Minibinder design against the ADP-ribose pyrophosphatase YjhB

The target was the Anaeroplasma ADP-ribose pyrophosphatase YjhB (NUDIX family), or possibly one domain of it.

Target sequence: MNNVEYYQVYDQKLNKCDLKIARPNHIPNGYYFGIIDVITYNKRNQSFLITKRSKYKSSMPGYLEVTVGCMQYGEDPLDSAKRELKEETGIDGNFIKHYKTIVSYHAIAHTFTCVCDIDPDSILLQEGETEAYYWYKEKDFKSIWNSRLMTPVQKNRIEPNLENIILQIKEMCNE

Starting minibinder: DREKFFEYLMALVSAKTDEGFEEVLEAIKEEGYGDLAELLRMLRRGEFEKVKKEMKKLSEEEREVVKEAYSLMEMMT

The two are predicted to dock like this:
């Protein structure tokens, strides 16, 4: 009970609703749970952050990803994005912008871009969740999405939008 | 049988090697669901345009399994 995580659920009209469903229980047809992605760019080394899922994860162990997580009941997407980024990497999400929201079969995924200016070696990985991190220059960051290394669901959500995501990050760097 | 398919789906998302993944697909094929097994392989590879195109060839029950597979990967994020 005290450690039970509840999804943030959305109803059939895509409005947040009071239905509480404990992870990892099934989401009823016509309802959706909230997901966030954060693509993080560090101005200090001009690189994008990619992390490696722990070999101990029950799903997609060892795959690469950008910051991702399920929204907790009661969270707004921005708060969830900041929380997940901080928990998984130690990065304070002080400059985050929404990019796009995508509806799938049972999920609403909110994709964000984050720009930071930090020591590249300051990443604090979440034990048992994330086992490695990598900083990729733009060229290599673009290339890795063509590989089988990235999780399939993020590949689906992010690869088709990659150029525009990078454009938004470049605009944020000039603000 | 929904319970059996859920067990297969959990095995697919937790497989650490291509060999382990293929063993589960072989079990699905032995149950008579070869087209479904191929789509699940495409799904794991991230070939989503192909998955969407090929889903139209599946039965309604099989299409729901593919949708559940995708949702499970999102839930297990």
């Amino acid at each position: 009970m005290n450690n039970v995580e509840y999804y943030q659920v959305y109803d059939q009209k895509l409005n947040k609703c009071d239905l509480k469903i404990a992870r990892p229980n099934h989401i009823p047809n016509g309802y959706y749970f909230g997901i966030i992605d954060v693509i993080t760019y560090n101005k200090r080394n001009q690189s994008f952050l990619i992390t490696k899922r722990s070999k101990y994860k029950s799903s997609m162990p060892g795959y690469l990803e950008v910051t991702v997580g399920c929204m907790q009941y009661g969270e707004d997407p921005l708060d969830s994005a900041k929380r997940e980024l901080k928990e998984e990497t130690g990065i304070d999400g002080n400059f985050i912008k929404h990019y796009k929201t995508i509806v799938s079969y049972h999920a609403i995924a909110h994709t964000f871009t984050c720009v930071c200016d930090i020591d590249p070696d300051s990443i604090l990985l979440q034990e048992g969740e994330t086992e490695a991190y990598y900083w990729y220059k733009e060229k290599d960051f673009k290339s890795i999405w063509n590989s089988r290394l990235m999780t399939p669901v993020q590949k689906n959500r992010i690869e088709p939008n990659l150029e525009n995501i990078i454009l938004q990050i470049k605009e944020m760097c000039n603000e | 049988d929904r319970e059996k398919f859920f067990e297969y789906l959990m095995a697919l998302v937790s497989a650490k090697t291509d060999e382990g993944f293929e063993e589960v697909l072989e079990a699905i094929k032995e149950e008579g669901y070869g087209d479904l097994a191929e789509l699940l392989r495409m799904l794991r590879r991230g070939e989503f345009e192909k998955v969407k195109k090929e889903m139209k060839k599946l039965s309604e029950e099989e299409r729901e399994v593919v949708k559940e597979a995708y949702s499970l990967m999102e839930m297990m994020t």

All structures and changes in binding described here were predicted by computation, and none was checked by measurement.

Trial 1. G to W at position 46 was predicted to be severely damaging. Binder G46, in the loop after helix 3, had only grazed target P152 and K155, and with tryptophan there the binder could no longer be placed reliably. The large ring may not have fitted, or the loop may have needed a backbone shape that glycine adopts easily. The starting design remained the incumbent.

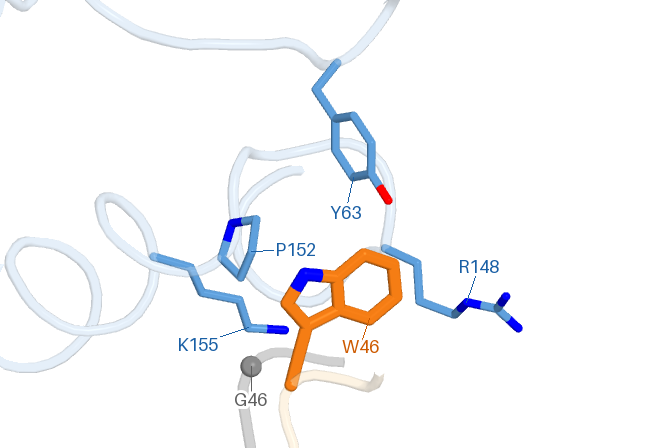
G to W at position 46 is shown near target Y63, R148, P152 and K155, with the old side chain gray, the new one orange and target residues blue, as in all close-ups. Throughout, dashed lines are the polar contacts of just the one model drawn; the text follows the consensus of the predictions, so the two can differ.

Trial 2. R to F at position 44, in helix 3, gave a better predicted binder. The arginine had hydrogen-bonded to target Y63, whereas the phenylalanine lay against target M60, and binder M73 gained a contact with that same methionine. Aromatic rings pair well with methionine, so a small hydrophobic cluster was probably worth more than the polar bond it replaced. This design became the incumbent.

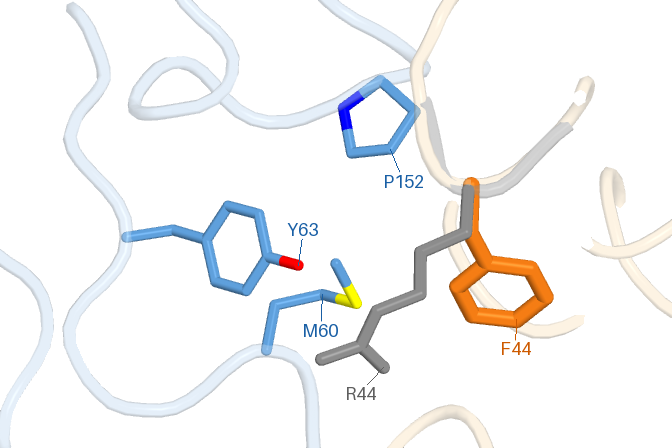
R to F at position 44 is shown with target M60, Y63 and P152.

Trial 3. M to R at position 75, near the end of helix 5, was computed to be favorable. In the incumbent, the methionine had touched only target F33. Arginine kept that contact, also lay against target Y7, P24, N25 and I27, and hydrogen-bonded to the backbone of P24 and N25, while its own backbone bonded to target R23. Elsewhere, binder E68 gained a hydrogen bond to target H26, and binder E74 met F33. Arginine probably suited the site because its long stem can pack while its tip donates bonds to exposed loop carbonyls. The mutation was carried forward with F44 in the new incumbent.

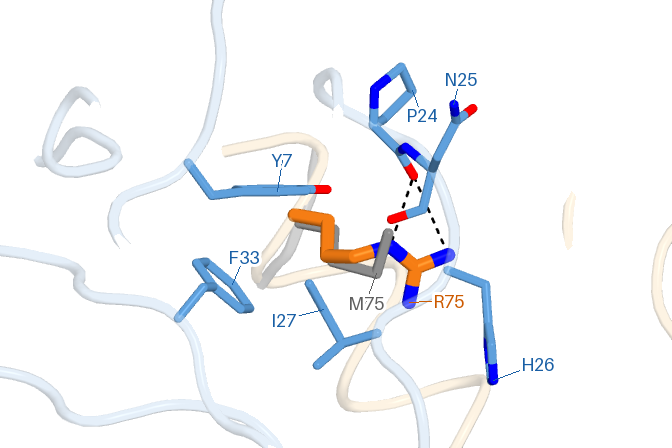
M to R at position 75 is shown with target Y7, P24, N25, H26, I27 and F33.

Trial 4. M to T at position 73 produced a poorer predicted binder. From helix 5, the methionine had reached target M60, P152 and V153, but threonine managed only a glancing contact with V153. The short, partly polar side chain probably left this hydrophobic patch underfilled, and M73 was kept.

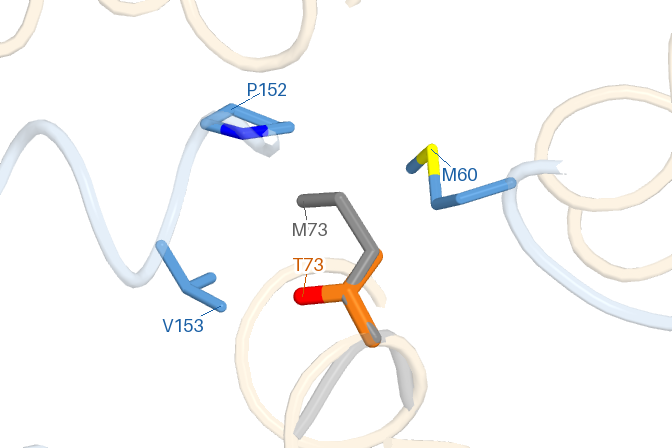
M to T at position 73 is shown with target M60, P152 and V153.

Trial 5. With E to Q at position 74, also in helix 5, the design was expected to be a weaker binder. Glutamate had rested against target F33, I35 and V153, hydrogen-bonded to S104 and formed a salt bridge with R157. Glutamine kept the I35, V153 and S104 contacts and added a bond to the backbone of target Y105, but it left F33 and offered R157 only a hydrogen bond. Binder S71 also lost touch with target H106. Since the two side chains are nearly the same size, the missing charge was the likeliest cause, and E74 stayed.

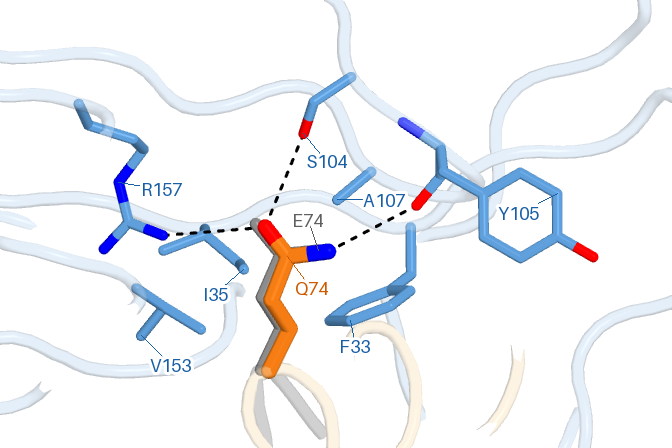
E to Q at position 74 is shown with target F33, I35, S104, Y105, A107, V153 and R157.

Trial 6. R to H at position 75 was computed to be highly unfavorable. Arginine had packed and hydrogen-bonded along the target loop from R23 to I27, whereas the histidine variant yielded no trustworthy bound arrangement. A short, rigid ring probably could match neither arginine's reach nor the flexibility of the earlier methionine. The incumbent retained R75.

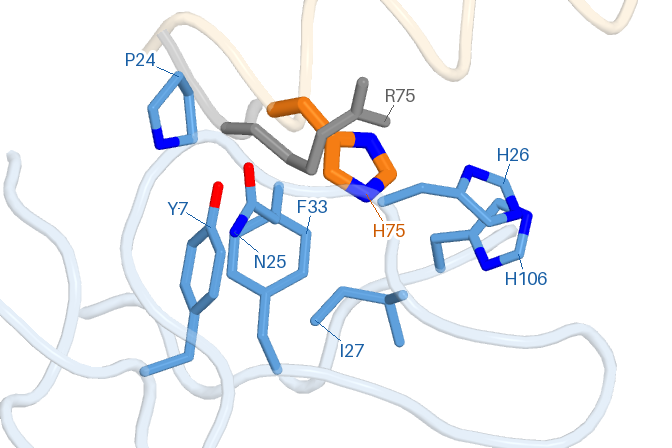
R to H at position 75 is shown with target Y7, P24, N25, H26, I27, F33 and H106.

Trial 7. F to R at position 44, which restored the starting residue, gave a poorer predicted binder. The hydrogen bond to target Y63 returned, and this position's contact with target M60 disappeared. The preference seen in trial 2 therefore held with R75 present, and F44 was kept.

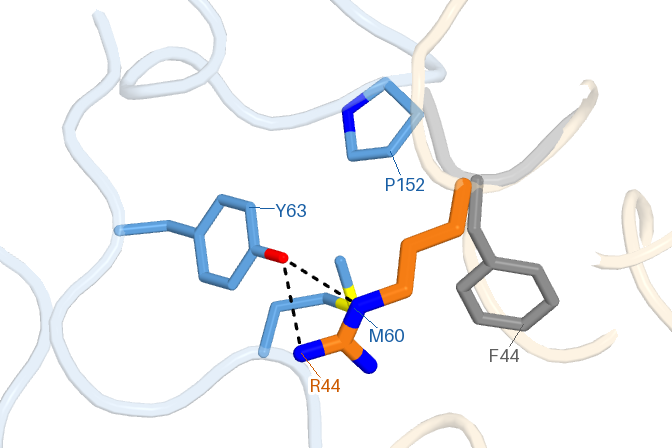
F to R at position 44 is shown with target M60, Y63 and P152.

Trial 8. E to D at position 74 was predicted to be damaging. Aspartate preserved the salt bridge with target R157 and the packing on F33, I35 and V153, but not the hydrogen bond to S104. Binder D18 also lost its salt bridge with target R148, and binder M76 its backbone bond to target R53. Charge alone was apparently not enough, and the shorter side chain may have shifted the binder in order to reach R157. The incumbent was unchanged.

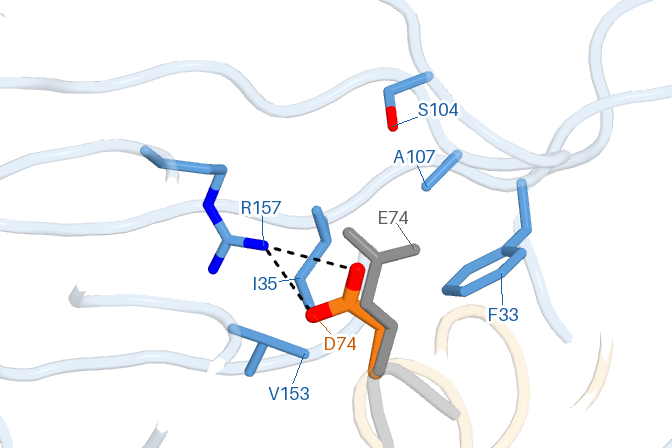
E to D at position 74 is shown with target F33, I35, S104, A107, V153 and R157.

Trial 9. R to I at position 45, in helix 3, was predicted to be tolerated, with about the same binding. The arginine had placed a positive charge near target R148. Isoleucine removed that pairing of like charges and leaned on R148 instead, but binder D18 lost its salt bridge to the same residue. The gain and loss may have cancelled, and the mutation was not adopted.

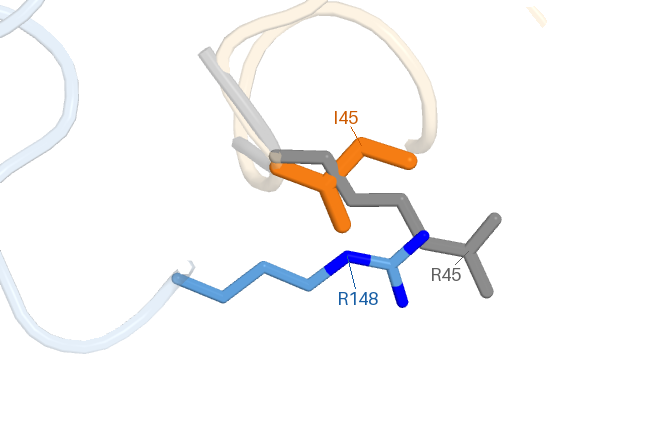
R to I at position 45 is shown with target R148.

Trial 10. R to K at position 2, in helix 1, was computed to be neutral. Arginine had merely brushed target H26, and lysine made no lasting contact with the target. Little effect would be expected from exchanging positive residues at the fringe of an interface. The incumbent kept R2.

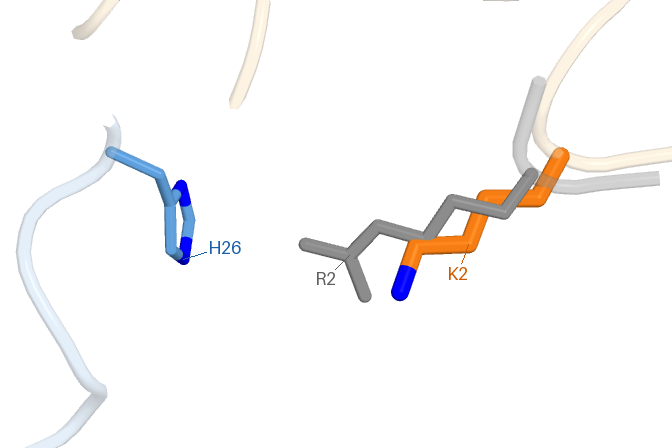
R to K at position 2 is shown with target H26.

Trial 11. E to I at position 74 gave a far poorer predicted binder, for which no dependable complex emerged. Isoleucine might have seemed suited to target F33, I35 and V153, but it could supply neither glutamate's hydrogen bond to S104 nor its salt bridge with R157. Glutamine and aspartate had each kept one of these and suffered less, which suggested that the site needed polar partners despite its hydrophobic lining. E74 was retained.

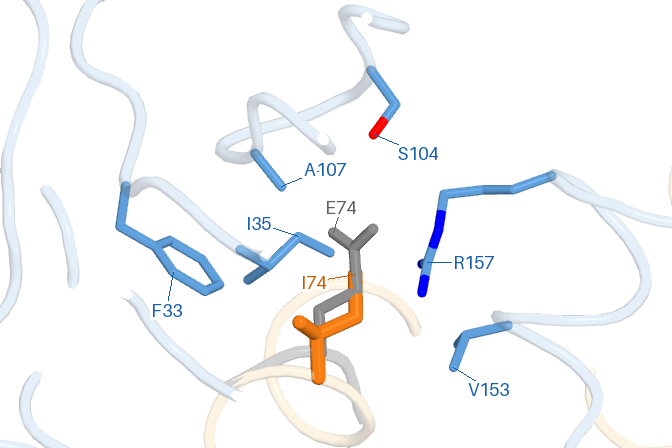
E to I at position 74 is shown with target F33, I35, S104, A107, V153 and R157.

Trial 12. After F to N at position 44, the design was expected to be a much weaker binder. Asparagine only skimmed target Y63, R148 and P152, and both this position and binder M73 lost contact with target M60. The small polar residue provided neither phenylalanine's packing nor arginine's bond to Y63, which may explain why it fared worst of the three. The incumbent stood.

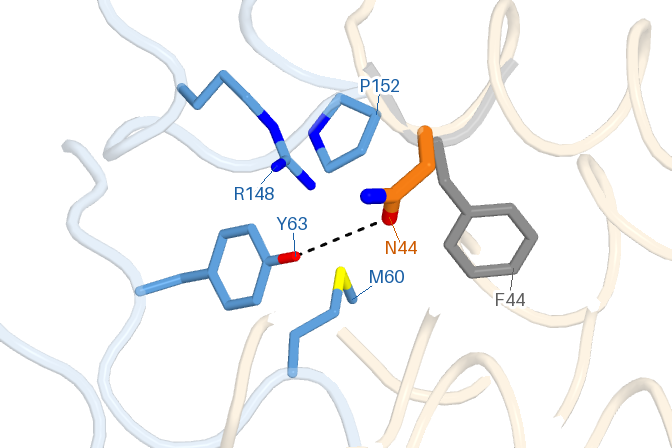
F to N at position 44 is shown with target M60, Y63, R148 and P152.

Trial 13. E to L at position 68, in helix 5, was computed to be unfavorable. Glutamate had hydrogen-bonded to target H26, while leucine found no stable partner. Binder V13, S71 and R75 also lost their packing on target S59, H106 and P24, respectively. The cost may have come from this wider loosening as well as from the missing bond, and E68 stayed.

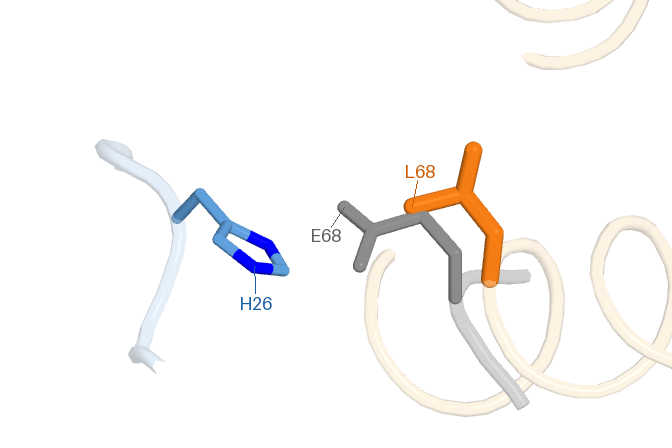
E to L at position 68 is shown with target H26.

Trial 14. T to I at position 77, the binder's last residue, was predicted to be damaging. Threonine had sat against target V68 and G69, with its backbone bonded to R53. Isoleucine instead touched target I35, G69 and C70, and the backbone bond moved to R23. Binder V13, E68 and S71 lost their contacts with target S59, H26 and H106, respectively. The larger, more hydrophobic residue seemed to reseat the tail at the expense of the rest of the interface, so T77 remained.

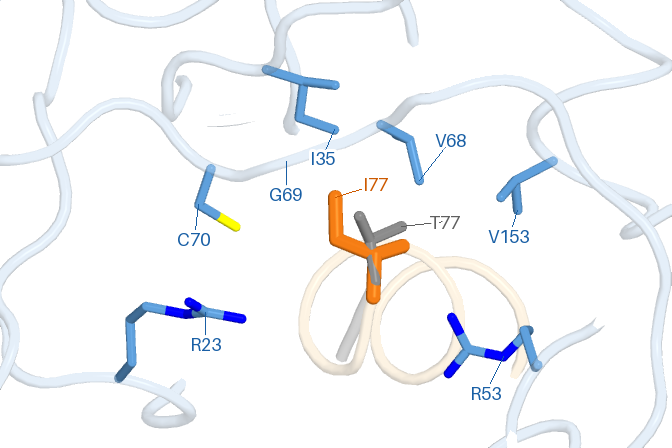
T to I at position 77 is shown with target R23, I35, R53, V68, G69, C70 and V153.

Trial 15. K to L at position 16, in the loop after helix 1, yielded a poorer predicted binder. Lysine had hydrogen-bonded to the backbone of target K55. Leucine, whose side chain cannot make such a bond, rested on target P61, and binder S71 parted from target H106. The new packing apparently did not repay these losses, and K16 was kept.

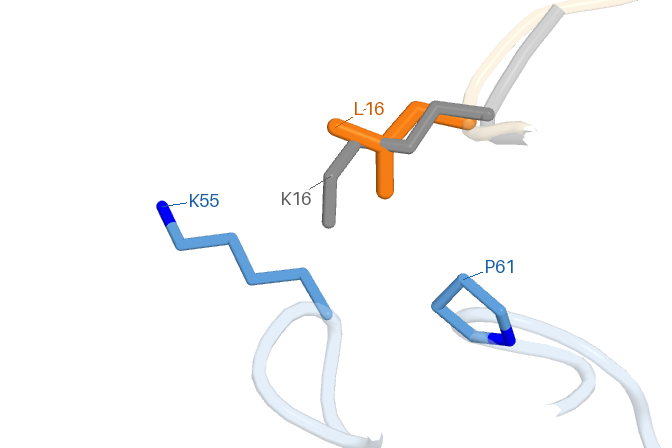
K to L at position 16 is shown with target K55 and P61.

Trial 16. K to S at position 67, in helix 5, was expected to give a weaker binder. Both residues touched target Y105, but with serine, binder Y70 lost its own contact with that ring, and binder E68 and S71 lost theirs with target H26 and H106. Lysine's long aliphatic stem may have helped seat this stretch of helix against the target. The incumbent did not change.

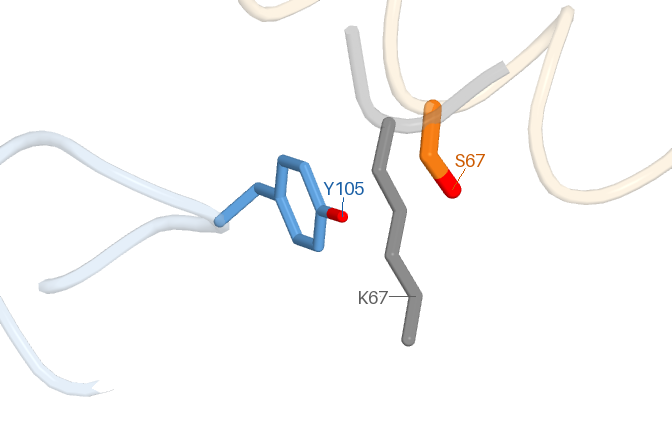
K to S at position 67 is shown with target Y105.

Trial 17. S to D at position 71, in helix 5, was predicted to be tolerated, with no clear gain or loss. Aspartate kept serine's contact with target H106 and added one with Y105. Meanwhile, binder E68 lost its bond to target H26, M73 its contact with target V153, and E74 its contact with target F33. These changes may have offset one another, though the contacts alone did not explain the even result. The mutation was not carried forward.

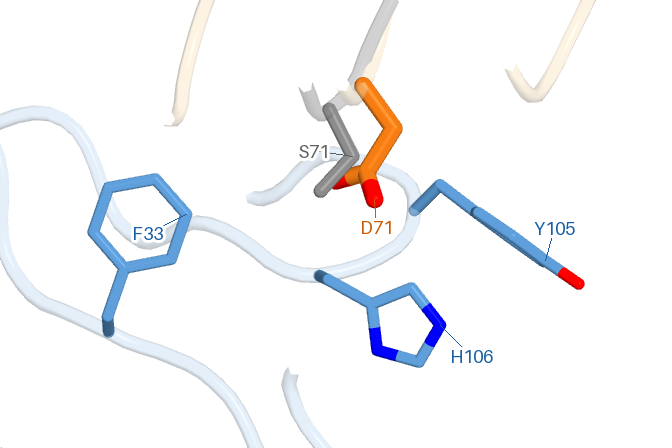
S to D at position 71 is shown with target F33, Y105 and H106.

The best design was the incumbent from trial 3, carrying R to F at position 44 and M to R at position 75. It was a far better predicted binder than the starting design, and its interface was modelled with confidence.

Final minibinder: DREKFFEYLMALVSAKTDEGFEEVLEAIKEEGYGDLAELLRMLFRGEFEKVKKEMKKLSEEEREVVKEAYSLMERMT

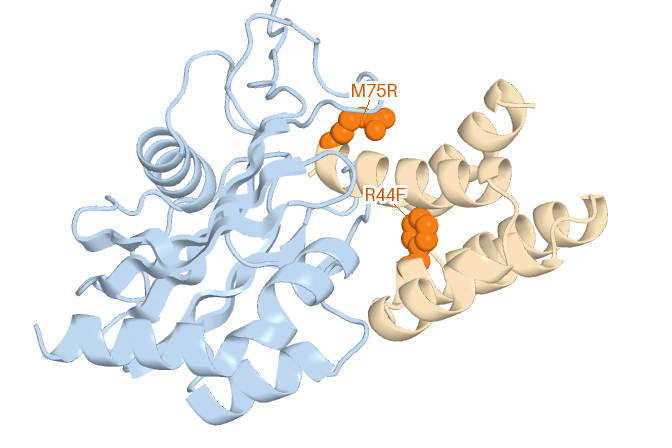
The whole final complex is shown with the target pale blue, the binder pale orange and the side chains that differ from the start as orange spheres.

The predictions favored an interface carried by binder helix 5 and its tail, supported by position 44. Position 74 called for glutamate, with both the charge for target R157 and the length to reach S104. Position 75 did best with arginine, which packed on target Y7 and F33 and bonded to the backbone of P24 and N25. Phenylalanine at 44 and methionine at 73 supplied hydrophobic bulk around target M60. Long, charged side chains were preferred at binder positions 16, 67 and 68, facing target K55, Y105 and H26, and threonine was preferred at 77. Binder V13, F48, Y70 and M76 also made contacts but were never varied, while positions 2, 45 and 71 each accepted the one substitution tried.

The predictions argued against tryptophan in place of binder G46, histidine at 75, small polar residues at 44, 67 or 73, and shortening or neutralizing E74. They also disfavored aliphatic replacements for the polar residues at 16, 68, 74 and 77. Added hydrophobicity was predicted to help only at position 44, beside target M60.